The target is an archaeal acyltransferase, or possibly one domain of it: MVEDNVIIGGGVIILPDITIKENSVIAAGSIVTKDVPSDTVVSGFPAKFMMTRKEYEAKKKLFIESKQHKRNKP

The starting binder is a nanobody, numbered sequentially along its chain: QVQLVESGGGLVQAGGSLRLSCAASGFGSGPSQEYWYRQAPGKEREWVAAIDLPEDPPRYADSVKGRFTISRDNAKNTVYLQMNSLKPEDTAVYYCNVDQFYGFIPLADYWGQGTQVTVSA

Predicted starting complex, target first:
């Protein structure tokens, strides 16, 4: 089962009978062998905690703001 | 195996300078974003600086803008943090952090062991 606001990277394999809780992120190429807690980013084979969703969003914001900044400059 | 090793920390008087280094090994190909974080006693870890592709400008937390400079030497696979005009408030353990991404999807997240910076009044 995949709950709300989940981001799943490409090439992810999720074993049967696994719950991926809300606001989680699964890094590309991961193999998910256990339930994924809410608000976490997991990675690897097997997938394990990488960072909090809050940290992921903060890092993403840095680069999105950078790209938008470059796009808006003459 | 990916390894990040910080060095260059130490004790310095306010107004002084230090240069931190983060030597990286074991990285594969692909885009990566490199960061400095710091954590003072009893506080949450906070972001200090970030660097990505050479054409992208470095980013800094407001508290360090104009005093700290992040740079990268790709030949040595090393990221630097030049810290000038140091204040007692900069006292913390400084951590090197490297993320690898595919688009906005993280692939990997690596941390060094930290290096202590102490700024005396």
């Amino acid at each position: 089962m995949v709950e709300d606001n989940v981001i799943i990277g490409g090439g992810v394999i999720i074993l049967p009978d696994i719950t991926i809780k809300e606001n989680s992120v699964i890094a590309a190429g991961s193999i998910v062998t256990k339930d994924v807690p809410s608000d976490t980013v997991v990675s690897g084979f097997p997938a394990k905690f990488m960072m909090t969703r809050k940290e992921y969003e903060a890092k993403k914001k840095l680069f999105i703001e950078s790209k938008q900044h470059k796009r808006n400059k003459p | 195996q990916v390894q990040l090793v910080e060095s260059g920390g130490g004790l310095v008087q306010a107004g002084g300078s230090l240069r931190l280094s983060c030597a990286a090994s074991g990285f594969g190909s692909g885009p990566s974003q490199e960061y400095w974080y710091r954590q003072a006693p009893g506080k949450e870890r906070e972001w200090v600086a970030a660097i990505d592709l050479p054409e992208d400008p470095p980013r800094y937390a407001d508290s360090v803008k104009g005093r700290f400079t992040i740079s990268r030497d790709n030949a040595k696979n090393t990221v630097y943090l030049q810290m000038n005009s140091l204040k007692p408030e900069d006292t913390a353990v400084y951590y090197c952090n490297v993320d690898q991404f595919y688009g906005f999807i993280p692939l990997a997240d690596y941390w060094g062991q930290g290096t202590q910076v102490t700024v005396s009044a």

All structures and binding effects here are model predictions, and experiments might show something different.

## Candidate 1: N97Y and D109L

Two polar residues in the binder's CDR3 become more hydrophobic. The parent, for now the starting design, cannot be placed reliably on the target, so their contacts are unknown. This variant is predicted to be less able to bind. Its placement is also uncertain, which leaves the loss unexplained, and both changes are dropped.

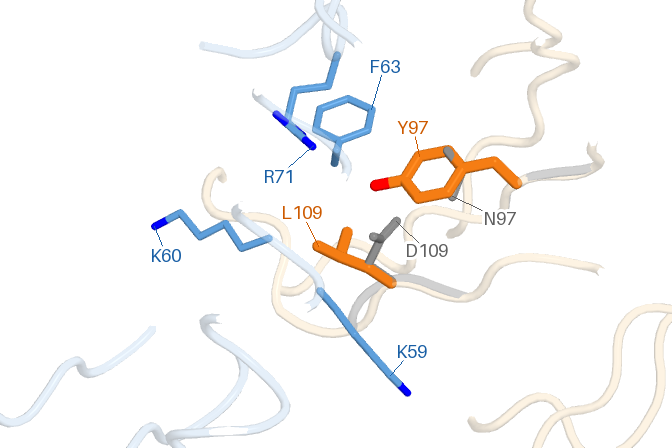
D109L and N97Y near target K59, K60, F63 and R71, with the parent overlaid on the candidate's pose (old side chains gray, new orange, target blue). These views use one predicted model apiece and draw its polar contacts as dashes; the text counts only contacts that most of the models share.

## Candidate 2: D52E, L107F and D109E

Aspartates in CDR2 and CDR3 each lengthen by one carbon, and a CDR3 leucine becomes aromatic. My guess from the prediction is that the trio weakens binding. Charge is preserved, so size or shape may be responsible, but there is no dependable pose to check. The parent stays.

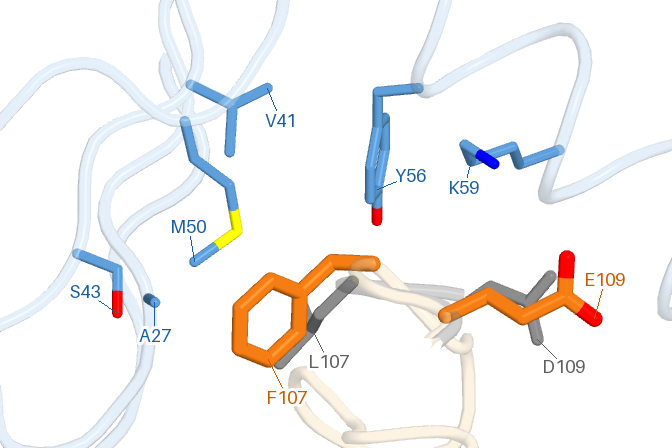
L107F and D109E near target A27, M50, Y56 and K59, with the parent overlaid.

## Candidate 3: Q33F, E55K and F101E

CDR1 gains an aromatic ring, a CDR2 charge is reversed, and CDR3 trades a ring for an acid. Adding these changes is expected to make binding weaker. With no trustworthy contacts, their effects cannot be separated, and none is kept.

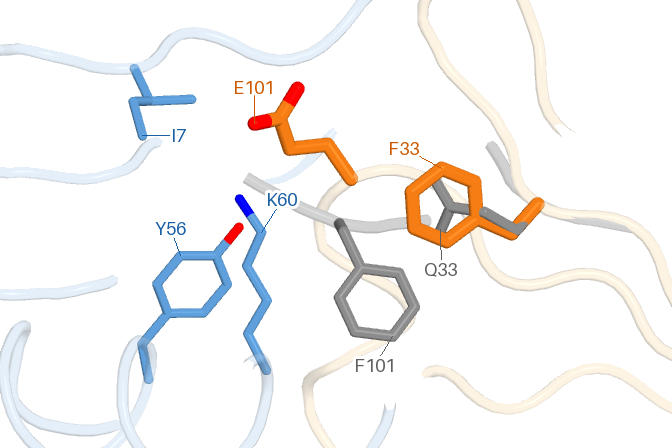
F101E and Q33F near target I7, Y56 and K60, with the parent overlaid.

## Candidate 4: R59H and D99E

A long, positive CDR2 side chain becomes a shorter, mostly neutral ring, while a CDR3 acid lengthens. The pair makes predicted binding weaker. The model offers no settled pose to explain why, and the parent stands.

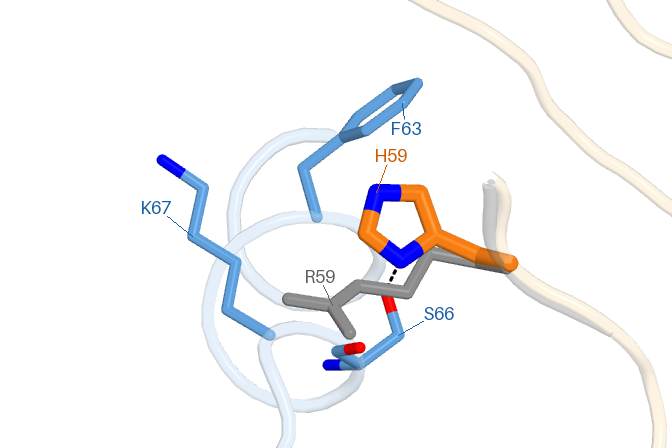
R59H near target F63, S66 and K67, with the parent overlaid.

## Candidate 5: I105F

A branched aliphatic residue in CDR3 becomes a larger, flat aromatic one. The I105F variant is predicted to leave the binder less able to bind, and is set aside. This change comes alone, so the position may be poorly suited to a ring, although no reliable contacts confirm that.

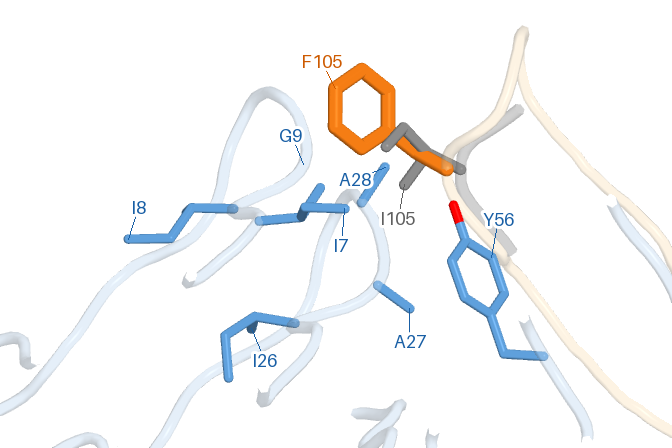
I105F near target I7, G9, A27 and Y56.

## Candidate 6: Y35G

A CDR1 tyrosine loses its whole side chain. Going by the model, my guess is that Y35G weakens binding. Glycine offers little packing surface and loosens the backbone, either of which might matter, but the pose remains unresolved. The tyrosine stays.

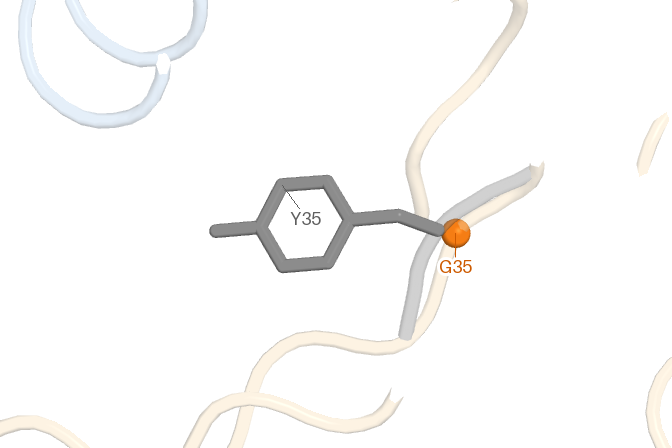
Y35G with the parent overlaid and no target residue close enough to draw.

## Candidate 7: A50E, I105V and P106T

CDR2 gains an acid, while CDR3 has an isoleucine shortened and a rigid proline replaced. Together these should make binding weaker, according to the model. A floppier CDR3 or an awkwardly placed charge could be responsible, but no firm contacts distinguish them. All three are discarded.

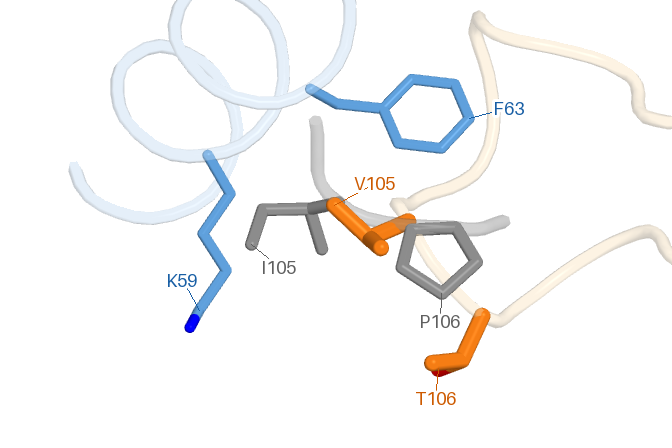
P106T and I105V near target K59 and F63, with the parent overlaid.

## Candidate 8: P31G, S32A and D109S

Two CDR1 side chains shrink, and CDR3 loses a negative charge. These changes make little difference to computed binding, so the parent is retained. The original side chains may contribute little while the binder lacks a defined pose.

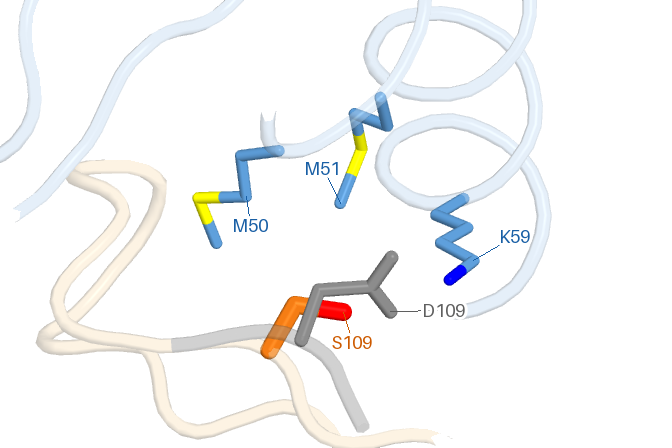
D109S near target M50, M51 and K59.

## Candidate 9: P57Y

A CDR2 proline with no known contacts becomes tyrosine. The P57Y variant is predicted to be better able to bind, and becomes the parent.

The binder now takes a credible pose, with its Y57 resting against target S66 and H69, near where a helix gives way to a loop. The ring probably supplies packing surface that proline lacks, though freeing the backbone may also help.

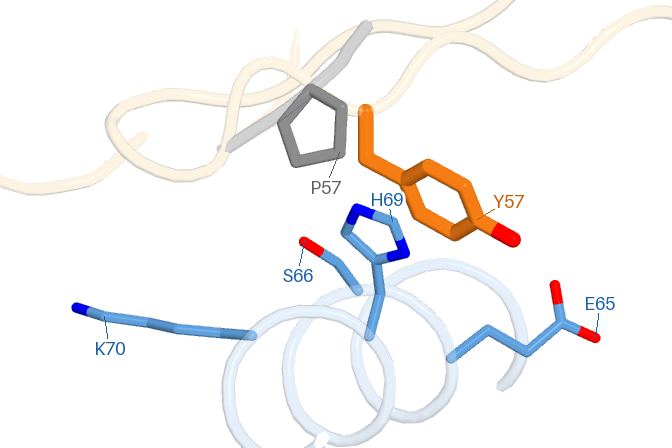
P57Y near target E65, S66, H69 and K70.

## Candidate 10: P54T and D109F

In the parent, P54 of CDR2 only grazes target K70. D109 of CDR3 lies against target M50 and M51 and forms a salt bridge with K59. My reading of the prediction is that the pair leaves binding about unchanged, so neither is adopted.

T54 hydrogen-bonds to target K67, and F109 meets target A27, V41, M51 and Y56. Binder Q33, Y35 and R45 gain hydrogen bonds too. However, the salt bridge disappears, and binder F104 loses its backbone hydrogen bond to target Y56 and its contact with K60. Gains and losses plausibly cancel.

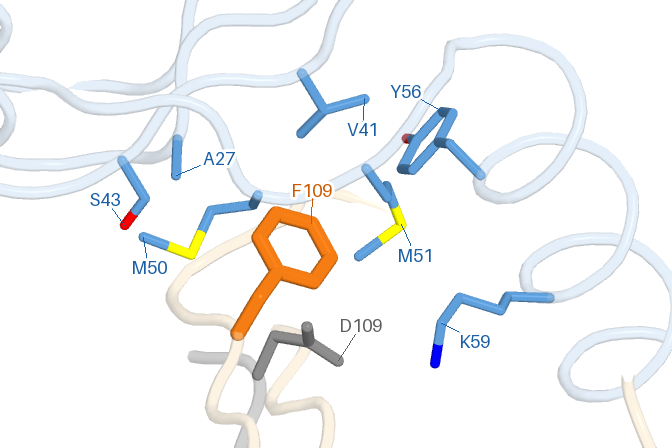
D109F near target A27, V41, M51, Y56 and K59.

## Candidate 11: Y57F

This change removes the hydroxyl from the CDR2 ring that touches target S66 and H69. Adding Y57F is expected to make no real difference to binding. F57 keeps both contacts and also touches target E65, suggesting that the ring matters more than its hydroxyl. The parent keeps tyrosine.

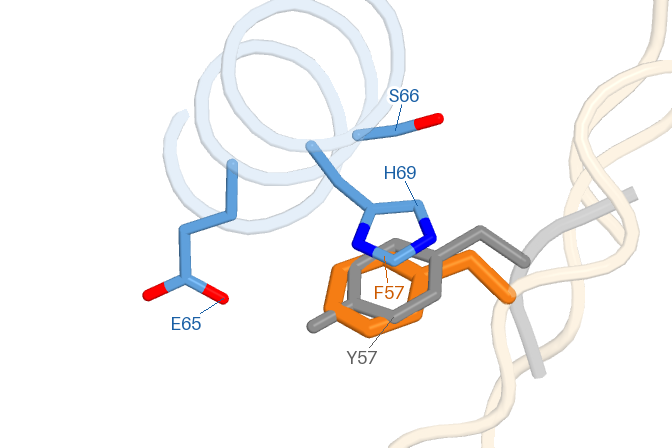
Y57F near target E65, S66 and H69.

## Candidate 12: G103I, F104V and P106Y

All three changes lie in CDR3, where G103 brushes target F63. F104 leans on target K60, F63 and I64 and hydrogen-bonds through its backbone to Y56, while P106 sits against target V25, A27, M50 and Y56. The combination makes modelled binding weaker and is rejected.

The binder can no longer be placed with confidence. Replacing a glycine, an aromatic ring and a proline together probably disturbs a loop shape that fits the target.

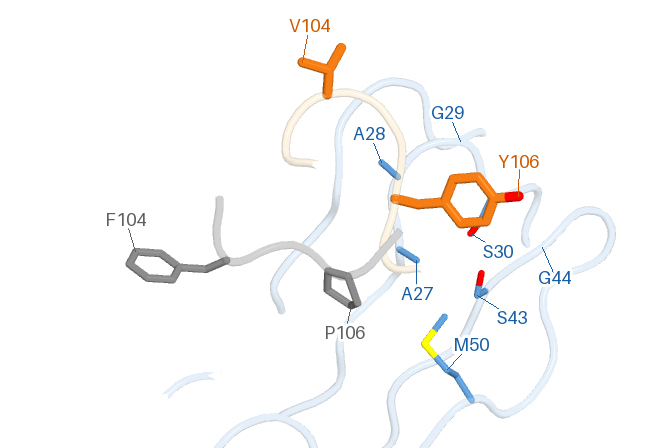
P106Y and F104V overlaid on the parent's pose, near target A27, S43 and M50.

## Candidate 13: E55R, F101W and L107T

Binder E55, in CDR2, forms a salt bridge with target K67 and touches K70. In CDR3, F101 contacts target Y56, and L107 skims target A28, S43 and M50. This variant is predicted to leave the binder better able to bind, and all three changes carry forward.

W101 spans target Y56, K59, K60 and F63, whereas R55 finds no stable partner and T107 stays peripheral. Binder D52 and P106 gain contacts with target S66 and M51 respectively, while F104 loses target K60. Tryptophan's broad ring likely suits this patch of aromatic rings and lysine carbon chains, though its contribution is not isolated.

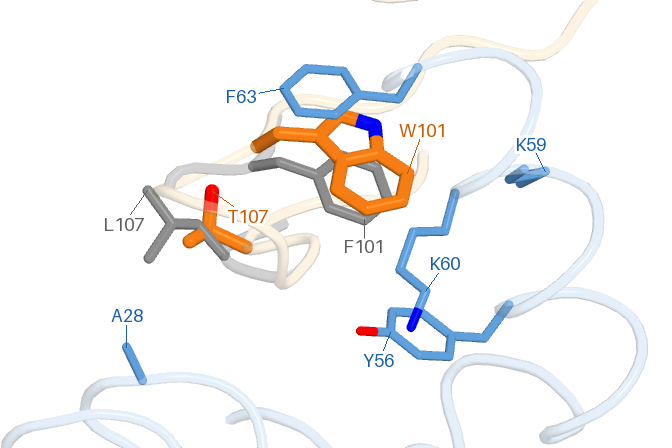
F101W and L107T near target A28, Y56, K59, K60 and F63.

## Candidate 14: P31N, Q33F and D99T

In CDR1, P31 has no consistent contact and Q33 touches target F63. In CDR3, D99 lies against target K59 and forms a salt bridge with it. My guess from the model is that these changes strengthen binding, and the candidate becomes the parent.

N31 now touches target F63, F33 covers target F63 and S66, and T99 hydrogen-bonds to target K59. Fuller packing along the helix may outweigh the lost charge pair. Q33F also appears in the rejected candidate 3, so its value cannot be judged apart from its companions and parent.

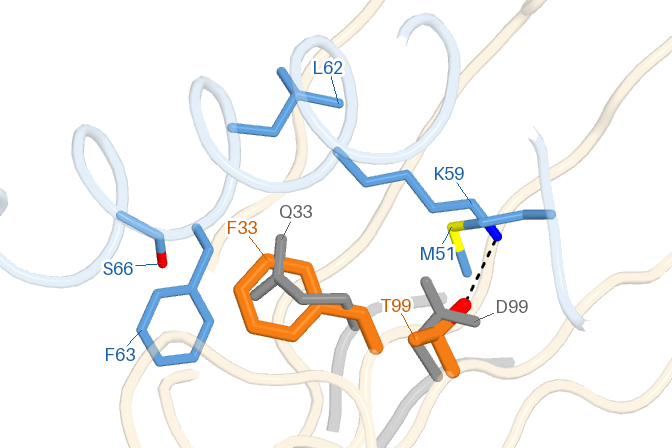
Q33F and D99T near target K59, L62, F63 and S66.

## Candidate 15: R55N, R59Y and A108E

In this parent's CDR2, R55 rests on target K67, while R59 touches target L62 and forms a salt bridge with E65. A108 of CDR3 just reaches target M50. Adding these changes is expected to make binding weaker, so the parent stays.

N55 shifts to target K70, and E108 remains marginal. Y59 keeps target L62 and hydrogen-bonds to the S66 backbone, but gives up the salt bridge. Although binder F33 gains target L62, both D52 and Y57 lose interactions with target S66. These CDR2 losses may explain the decline.

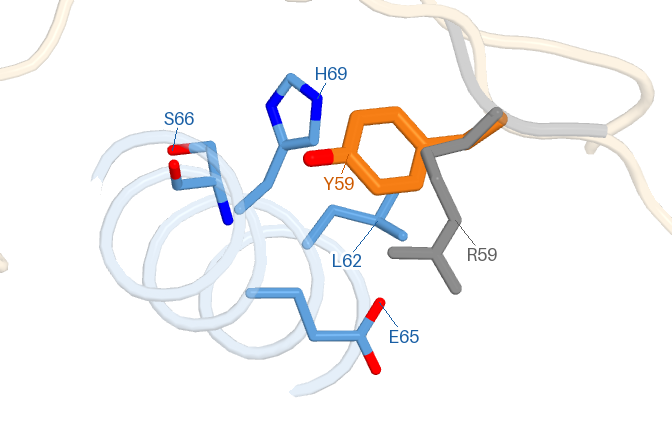
R59Y near target L62, E65, S66 and H69.

## Candidate 16: P54E and I105L

P54 in CDR2 has no lasting target contact, and I105 in CDR3 sits against target A27. The pair makes predicted binding stronger, and both changes are kept.

E54 forms a salt bridge with target K67, as binder D52 now does too. L105 makes only glancing contact with target I7, G9, V25 and Y56. Pairing two acids with the lysine seems the likelier cause, though neither change is tested alone.

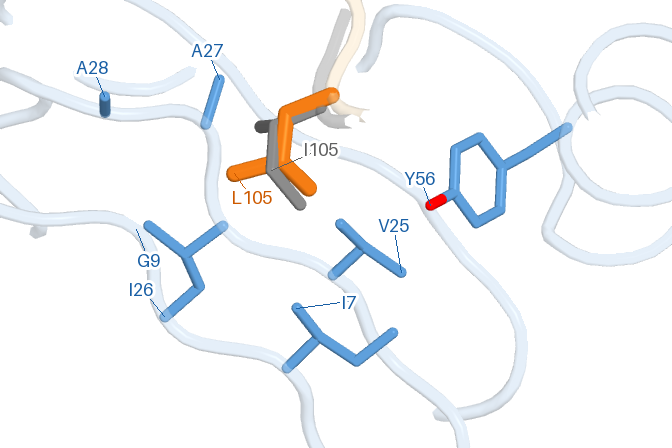
I105L near target I7, G9, V25, A27 and Y56.

## What the predictions favor

The best design carries P31N, Q33F, P54E, E55R, P57Y, D99T, F101W, I105L and L107T: QVQLVESGGGLVQAGGSLRLSCAASGFGSGNSFEYWYRQAPGKEREWVAAIDLERDYPRYADSVKGRFTISRDNAKNTVYLQMNSLKPEDTAVYYCNVTQWYGFLPTADYWGQGTQVTVSA

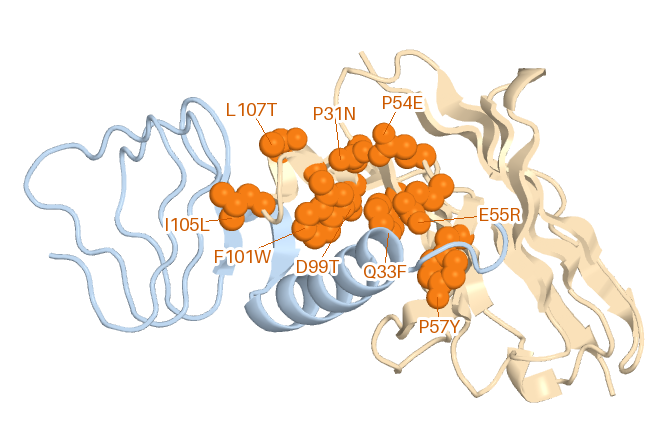
The final complex, with the target pale blue, the binder pale orange and side chains that differ from the start as orange spheres.

This design is predicted to bind far better than the starting one, with moderate confidence in its interface.

The predictions favor aromatic side chains along the target's helical stretch from E55 to K67. Binder W101 covers target Y56, K59, K60 and F63, while F33, Y35 and framework W47 extend the packing over target L62 and S66. At binder position 57, either tyrosine or phenylalanine serves against target S66 and H69. Only P57Y shows a benefit in isolation.

They also favor polar partners for the target's charges. Binder D52 and E54 pair with target K67, R59 with target E65, and framework R45 with target E55. Target K59 is met by binder N97, T99 and D109, although position 109 tolerates phenylalanine alongside P54T.

The predictions argue against glycine at binder position 35 and phenylalanine at 105, at least in the starting design. With less certainty, because the changes come in groups, they also argue against replacing binder R59 or remodelling the CDR3 segment that holds G103, F104 and P106.